The surface this nanobody covered was a largely helical patch of a minor capsid protein from bacteria, where polar and positively charged side chains lay among hydrophobic ones. All structures and binding effects described here came from computation, and none was measured.

The target sequence, possibly a single domain of the protein: MKTRKIKLRSIVKSHLPNKKWDAKFVYPNGNEKVVPFGARKNVNGKWVDMSDFTKHKNVTRKQRYLNRHSGMGEHWNKPDTPGALSKWILWNKPTLKASIADFKKRFNL

The starting nanobody: QVQLVESGGGLVQAGGSLRLSCAASGSIFSTYLNGWYRQAPGKQRELVAAILSDGRTGYADSVKGRFTLSRDNAKNTVYLQMNSLKPEDTAVYYCNVIMDRIYWGQGTQVTVSS

Predicted complex (target, then binder):
């Protein structure tokens, strides 16, 4: 009997100018998937990161963000989706490092 | 399923105090984000206060210095101490917990008379 287990290989700066991070996943069949997440926006020709909880650490902004996004069809229980990555990595713990560690443990990655 | 039950609401005169409680099934608050919201008639539900699993709190500007959140993990309960109440604080108060989805309580009415 074989269990299916997705592995998180890395989180690195995104290949897309409008995204902060690329999460790289490896599936049991050896296939790979890159999931860009975390918004950046163009201000006067310059790409800048939009804020998140790991930057502002503001508890009420976190609550408002998560409340708003809970109704937008995001699947917070599917770790290889942009919404789940944003929720658990950018809007969970006050630092990126702590959030990534929690994310890997939570989803056994 | 997570169930949340608010209590402690009631009628109070302006300047008075109330303490709201939000009790949850299981030991949830030590793990997840808890928030208090309120909704006045004809208004949208608005965030009042929130507490993280590590105890950090945040408050809406309209209640800072008057409201205090605390958590009793042994009782799996979060408290909202509301002091110096104003008529504009009149609303139904709801607690929530954010997990894989958001869970809400039934609400408790707070009425502040002038």
């Amino acid at each position: 009997m074989k269990t299916r287990k997705i592995k998180l290989r890395s989180i690195v700066k995104s290949h897309l100018p409008n995204k902060k991070w690329d999460a790289k996943f490896v599936y049991p069949n050896g296939n790979e998937k890159v999931v860009p997440f975390g918004a950046r926006k163009n201000v006067n020709g310059k790409w800048v990161d939009m804020s998140d909880f790991t930057k502002h650490k503001n508890v009420t902004r976190k609550q408002r963000y998560l409340n708003r996004h809970s109704g937008m069809g995001e699947h917070w229980n599917k770790p290889d989706t942009p919404g789940a990555l944003s929720k658990w990595i950018l809007w969970n713990k006050p630092t990126l490092k702590a959030s990534i560690a929690d994310f890997k443990k939570r989803f056994n990655l | 399923q997570v169930q949340l039950v608010e209590s402690g609401g009631g009628l109070v005169q302006a300047g008075g105090s109330l303490r709201l409680s939000c009790a949850a099934s299981g030991s949830i608050f030590s793990t997840y984000l808890n928030g208090w919201y309120r909704q006045a008639p004809g208004k949208q539900r608005e965030l009042v206060a929130a507490i993280l699993s590590d105890g950090r709190t945040g408050y809406a500007d309209s209640v800072k210095g008057r409201f205090t959140l605390s958590r009793d993990n042994a009782k799996n309960t979060v408290y909202l101490q509301m002091n110096s109440l104003k008529p504009e604080d009149t609303a139904v108060y709801y607690c929530n917990v954010i997990m894989d989805r958001i869970y809400w309580g039934q609400g408790t009415q707070v009425t502040v008379s002038s």

Target Gln63 sat at the centre, hydrogen-bonded to the binder's Tyr37 and Asn96 and flanked by its Leu33, Leu47 and Ala50. CDR2 lay against target Val59 and Lys62, while CDR3 reached target Leu66, Asn67, Ser70 and Lys87. Each design was made from, and compared with, the baseline, meaning the best design up to that point.

## Design 1: positions 35 and 56

Gly35Asn + Arg56Met underperformed the starting baseline by a wide margin in silico. In CDR1, Gly35 had grazed target Gln63, and in CDR2, Arg56 had rested on target Pro94. The variant could not be placed reliably on the target. Asparagine may have crowded the centre of the interface, but the two edits were not tested separately.

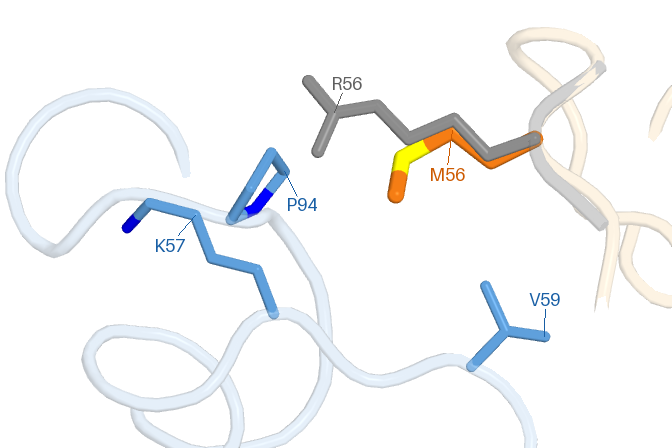
Arg56Met, with the old side chain in gray, the new one in orange, and target Lys57, Val59 and Pro94 in blue. Dashes in these pictures mark polar contacts in a single prediction; the text goes by what most predictions agree on, which may be fewer bonds.

## Design 2: positions 58 and 101

Gly58Gln + Arg101Lys was predicted to be strongly deleterious. Gly58 in CDR2 had only brushed target Val59 and Thr60, as Arg101 in CDR3 had brushed target Trp76. No dependable binding mode emerged. Since lysine preserved the charge, the added bulk at 58 seemed the likelier cause, though this pair could not establish that.

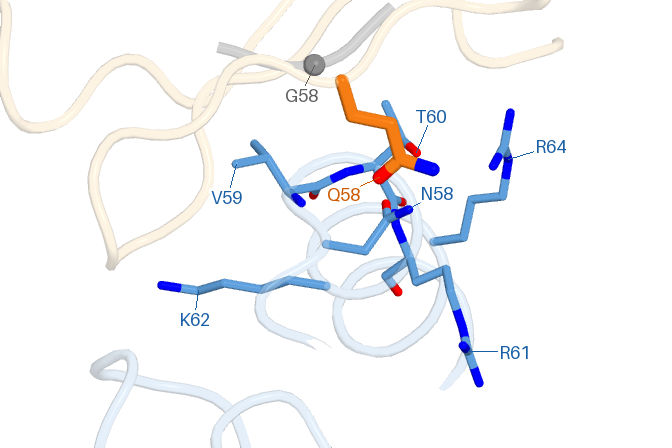
Gly58Gln laid onto the earlier design's pose, near target Val59, Thr60 and their neighbours.

## Design 3: position 58

Gly58Asp also fell far below the baseline in silico. It put a carboxylate where glycine had skimmed target Val59 and Thr60, and the modelled complex became uncertain. Glycine's slight contact may have reflected a close approach that left little room for a side chain.

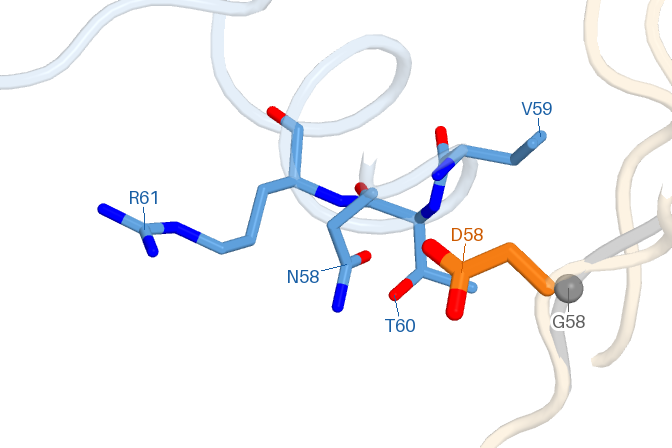
Gly58Asp superimposed on the earlier pose, beside target Asn58, Val59, Thr60 and Arg61.

## Design 4: position 33

Leu33Ile underperformed in silico. In CDR1, leucine had packed against target Lys62 and Gln63, whereas isoleucine made only glancing contact with those residues and Leu66. Isoleucine has the same volume but branches nearer the backbone, so shape probably accounted for the looser fit.

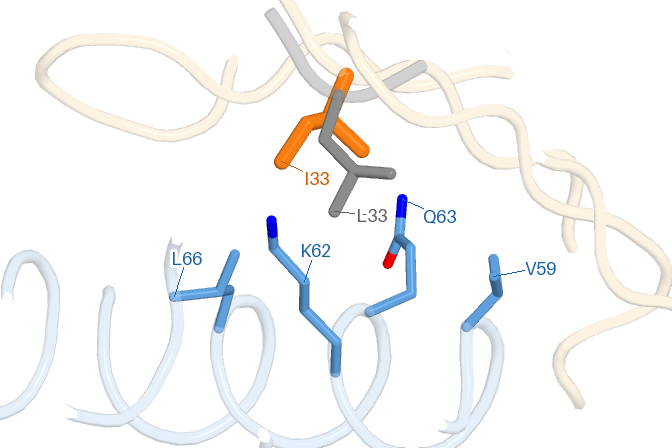
Leu33Ile with target Val59, Lys62, Gln63 and Leu66.

## Design 5: position 58

For Gly58Ser, the prediction was strongly deleterious. Even this small side chain beside target Val59 and Thr60 left the binder without a credible placement. Either space was very tight, or the strand needed a backbone conformation that glycine adopts most easily.

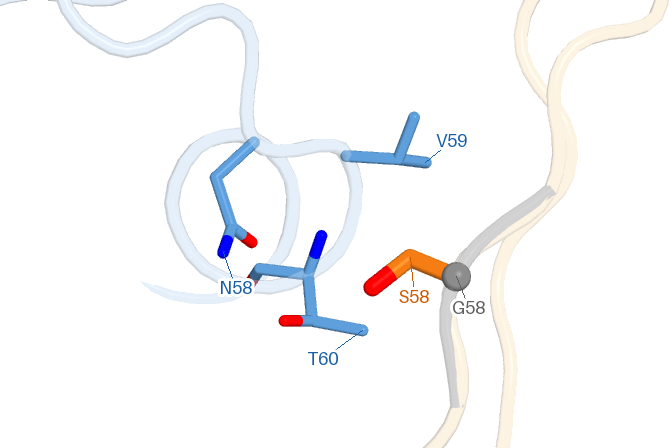
Gly58Ser laid onto the earlier pose, next to target Asn58, Val59 and Thr60.

## Design 6: positions 100 and 102

Asp100Val + Ile102Leu was predicted to be neutral and was not kept. In CDR3, Asp100 had scarcely reached target Trp76, and valine now packed against target Asn77. Leu102 retained isoleucine's contact with target Ser70 but not Asn67, and binder Tyr37 lost its hydrogen bond to target Gln63. Gains and losses may have cancelled.

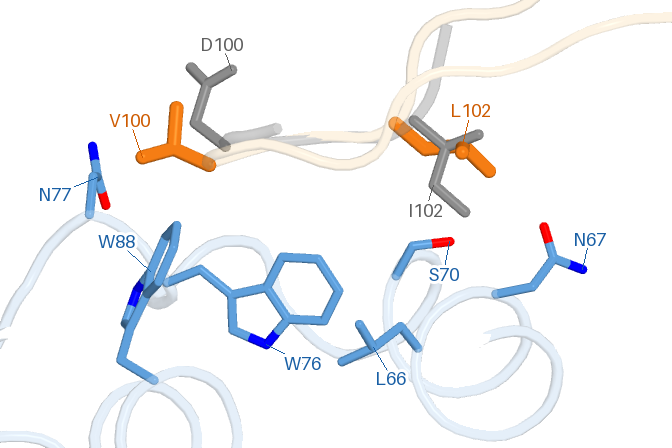
Asp100Val + Ile102Leu among target Asn67, Ser70, Trp76 and Asn77.

## Design 7: position 56

Arg56Thr outperformed the baseline in silico and replaced it. The long arginine had reached target Pro94, while threonine settled against target Val59. A compact side chain with a methyl group plausibly suited that valine, and removing a positive charge near a basic surface may also have helped.

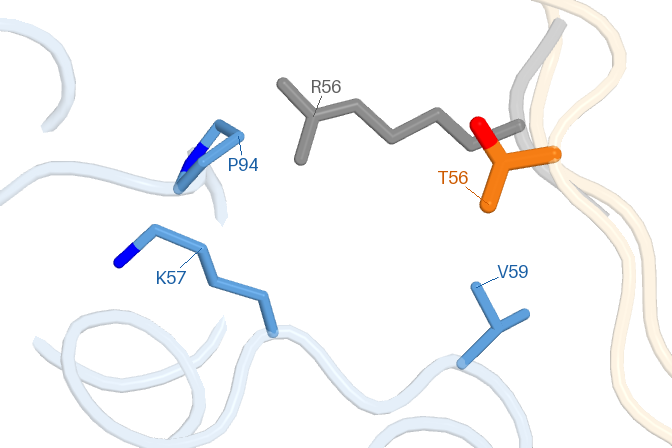
Arg56Thr with target Lys57, Val59 and Pro94.

## Design 8: position 33

Leu33Pro, made on the Thr56 baseline, was predicted to be severely deleterious. Leucine had lain against target Lys62 and Gln63, and with proline no trustworthy complex formed in the model. Proline reaches less far and restricts the backbone, either of which could have mattered in this background.

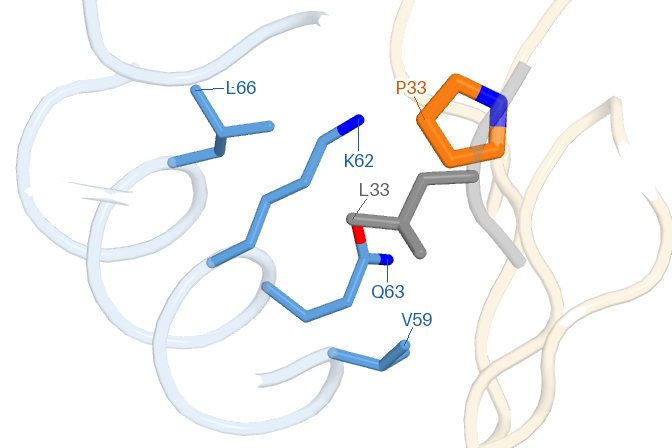
Leu33Pro beside target Val59, Lys62, Gln63 and Leu66.

## Design 9: position 96

Asn96Ser underperformed badly in silico. The asparagine, at the base of CDR3, had hydrogen-bonded to target Gln63, and the variant found no reliable orientation. Amides pair well because each can donate and accept, and serine was probably too short to take over that role.

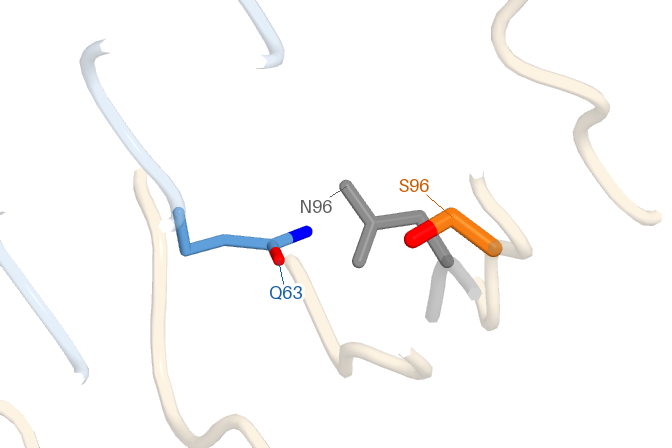
Asn96Ser and target Gln63.

## Design 10: position 33

Leu33Tyr came out as strongly deleterious in the prediction. Leucine's packing against target Lys62 and Gln63 gave way to an ill-defined complex. A rigid aromatic ring may have been too large for the space alongside that helix.

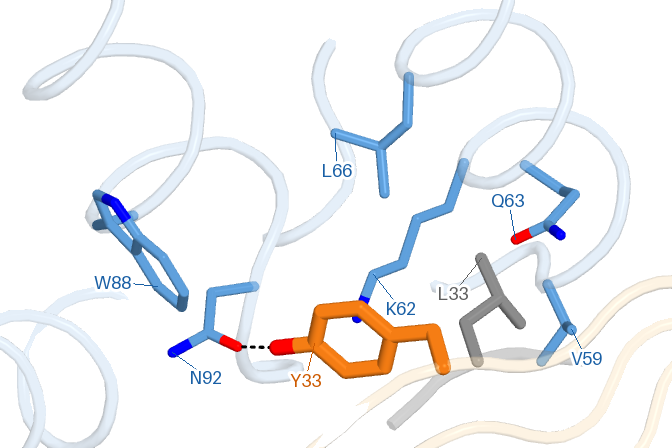
Leu33Tyr with target Lys62, Gln63, Leu66, Trp88 and Asn92.

## Design 11: positions 33 and 59

Leu33Asn + Tyr59Phe greatly underperformed in silico. A polar amide replaced the leucine that had leaned on target Lys62 and Gln63, and binder Tyr59, a CDR2 residue just grazing target Thr60, lost its hydroxyl. No new contacts could be read with confidence. Earlier results cast suspicion on position 33 without clearing the other edit.

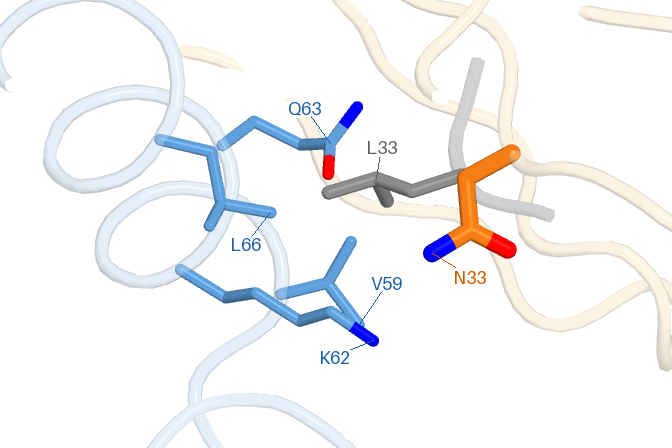
Leu33Asn near target Val59, Lys62, Gln63 and Leu66.

## Design 12: positions 96 and 98

Asn96Ser + Ile98Asn was predicted to be highly deleterious. In the baseline's CDR3, Asn96 bonded to target Gln63 and Ile98 packed against target Leu66 and Trp76. The variant had no convincing placement. Asparagine would be a poor match for those hydrophobic partners, but Asn96Ser alone had already caused a large drop, so the cost at 98 stayed unknown.

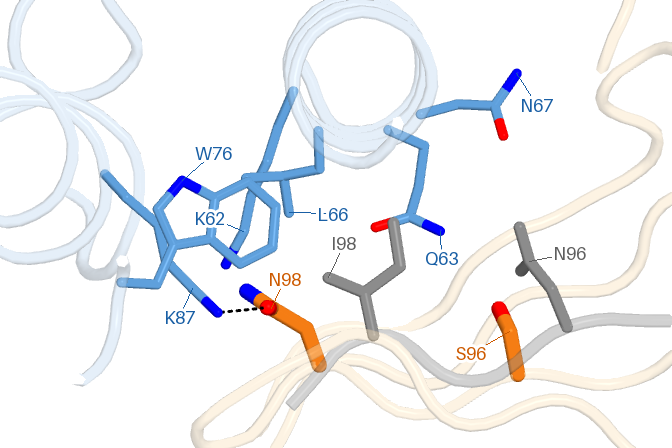
Asn96Ser + Ile98Asn with target Gln63, Leu66, Trp76 and nearby residues.

## Design 13: position 58

Gly58Ser, now in the presence of Thr56, again underperformed heavily in silico. Glycine still lay lightly against target Val59 and Thr60, and serine again left the complex unresolved. Shortening the nearby binder residue had apparently made this position no more tolerant.

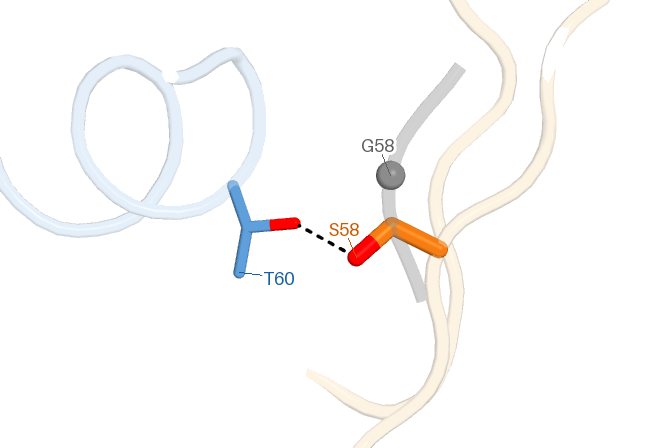
Gly58Ser beside target Thr60.

## Design 14: position 52

Leu52Asp was predicted to be strongly beneficial and joined Thr56 in the baseline. In CDR2, aspartate kept leucine's packing against target Val59 and Lys62 and added a salt bridge to that lysine. Binder Asn34 also gained a backbone hydrogen bond to target Gln63. The likely advantage was that a side chain of similar shape now answered the lysine's charge.

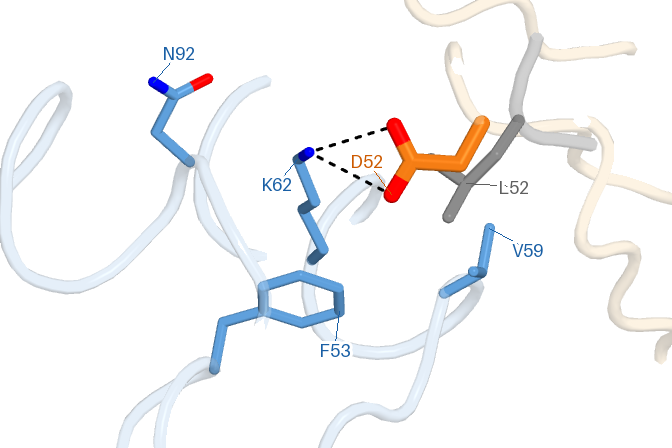
Leu52Asp with target Phe53, Val59, Lys62 and Asn92.

## Design 15: positions 33 and 100

Leu33Pro + Asp100Tyr outperformed the baseline in silico, and both edits were carried forward. Where Asp100 had only skimmed target Trp76 and Trp88, tyrosine packed against target Asn77, Trp88, Arg106 and Phe107 and hydrogen-bonded to Arg106. Pro33 kept leucine's packing against target Lys62 but not Gln63.

Elsewhere in the binder, Tyr32 gained a hydrogen bond to target Arg106, Ala50 met target Thr60, and Ile98 met target Gln63. Binder Asn34 lost its backbone bond to target Gln63, and binder Tyr37 its bond to target Asn67.

An aromatic ring among aromatic and arginine side chains offered a plausible explanation, but Asp100Tyr was never tried alone. Proline, so damaging in design 8, may have been accommodated here or simply outweighed.

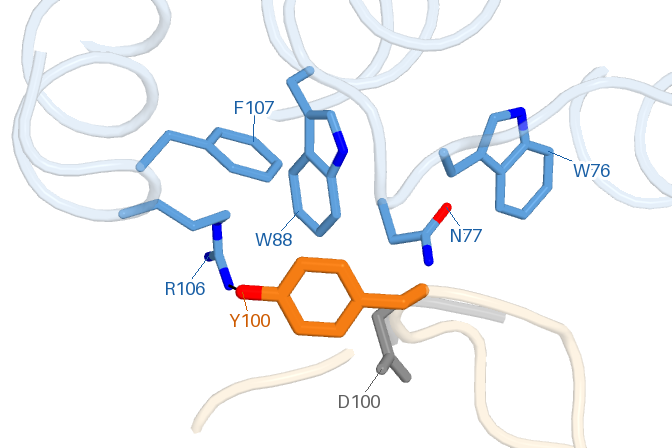
Asp100Tyr among target Trp76, Asn77, Trp88, Arg106 and Phe107.

## Design 16: positions 57 and 99

Thr57Phe + Met99Val was predicted to be deleterious. In CDR2, phenylalanine hardly reached target Val59, much like threonine. In CDR3, Met99 had brushed target Trp76, Lys87 and Trp88, and valine made a backbone hydrogen bond to Lys87. Binder Asn34 regained its backbone bond to target Gln63, but binder Tyr32 lost its bond to target Arg106, and binder Ile98 its packing against Gln63. Those losses may have outweighed the new bonds, though neither edit could be singled out.

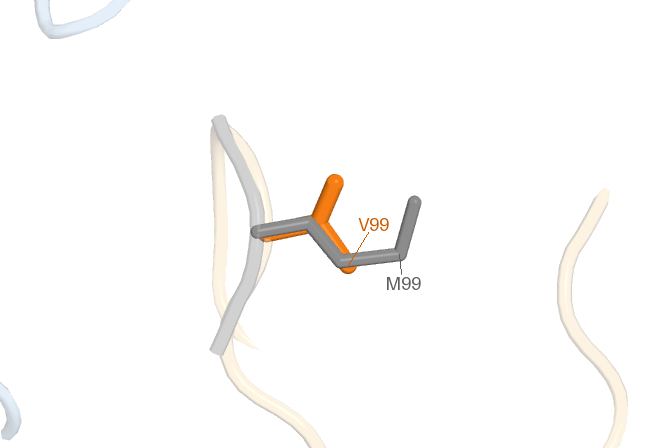
Met99Val, with no target residue close enough to be drawn.

## Design 17: position 35

Gly35Thr underperformed sharply in silico. Threonine touched target Gln63 as faintly as glycine had, but the binder's framework suffered. Tyr37 lost its hydrogen bonds to the side chain and backbone of that glutamine, and Leu47 stopped packing against it. The added bulk seems to have disturbed its neighbours' fit while contributing little itself.

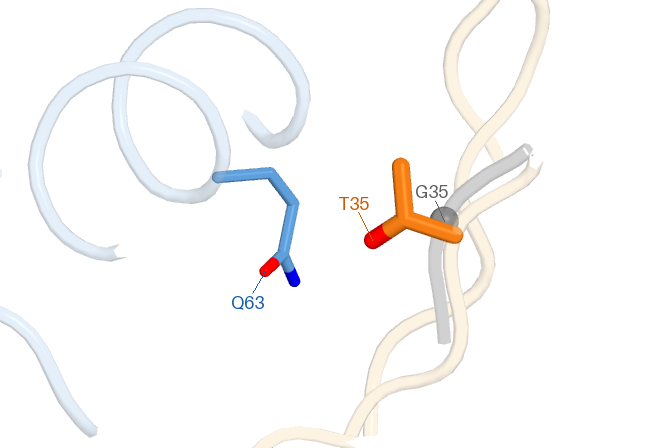
Gly35Thr next to target Gln63.

## What the predictions favored

The best design overall was design 15, carrying Leu33Pro + Leu52Asp + Arg56Thr + Asp100Tyr. It far outperformed the starting nanobody in silico, and its interface was modelled with confidence.

Its sequence: QVQLVESGGGLVQAGGSLRLSCAASGSIFSTYPNGWYRQAPGKQRELVAAIDSDGTTGYADSVKGRFTLSRDNAKNTVYLQMNSLKPEDTAVYYCNVIMYRIYWGQGTQVTVSS

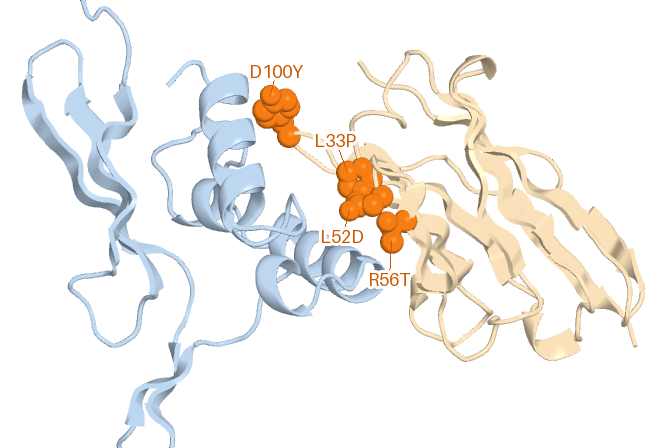
The whole final complex, with the target in pale blue, the binder in pale orange and the side chains that differ from the start as orange spheres.

The predictions favored a binder that kept target Gln63 enclosed, with hydrogen bonds from its Tyr37 and Asn96 and hydrophobic packing from its Leu47, Ala50 and Ile98. In CDR2, they preferred an acidic side chain at 52 facing target Lys62 and a compact threonine at 56 against target Val59. The best design also reached target Trp88, Arg106 and Phe107 through an aromatic residue at binder position 100, supported by binder Tyr32, although that gain was seen only together with Pro33.

They disfavored adding side chains at binder Gly35 or Gly58, however slight those glycines' contacts looked, and shortening binder Asn96 to serine. At binder position 33, leucine beat every single replacement tried, and proline succeeded only alongside Asp52 and Tyr100, so the predictions argued against carrying it into another design on its own.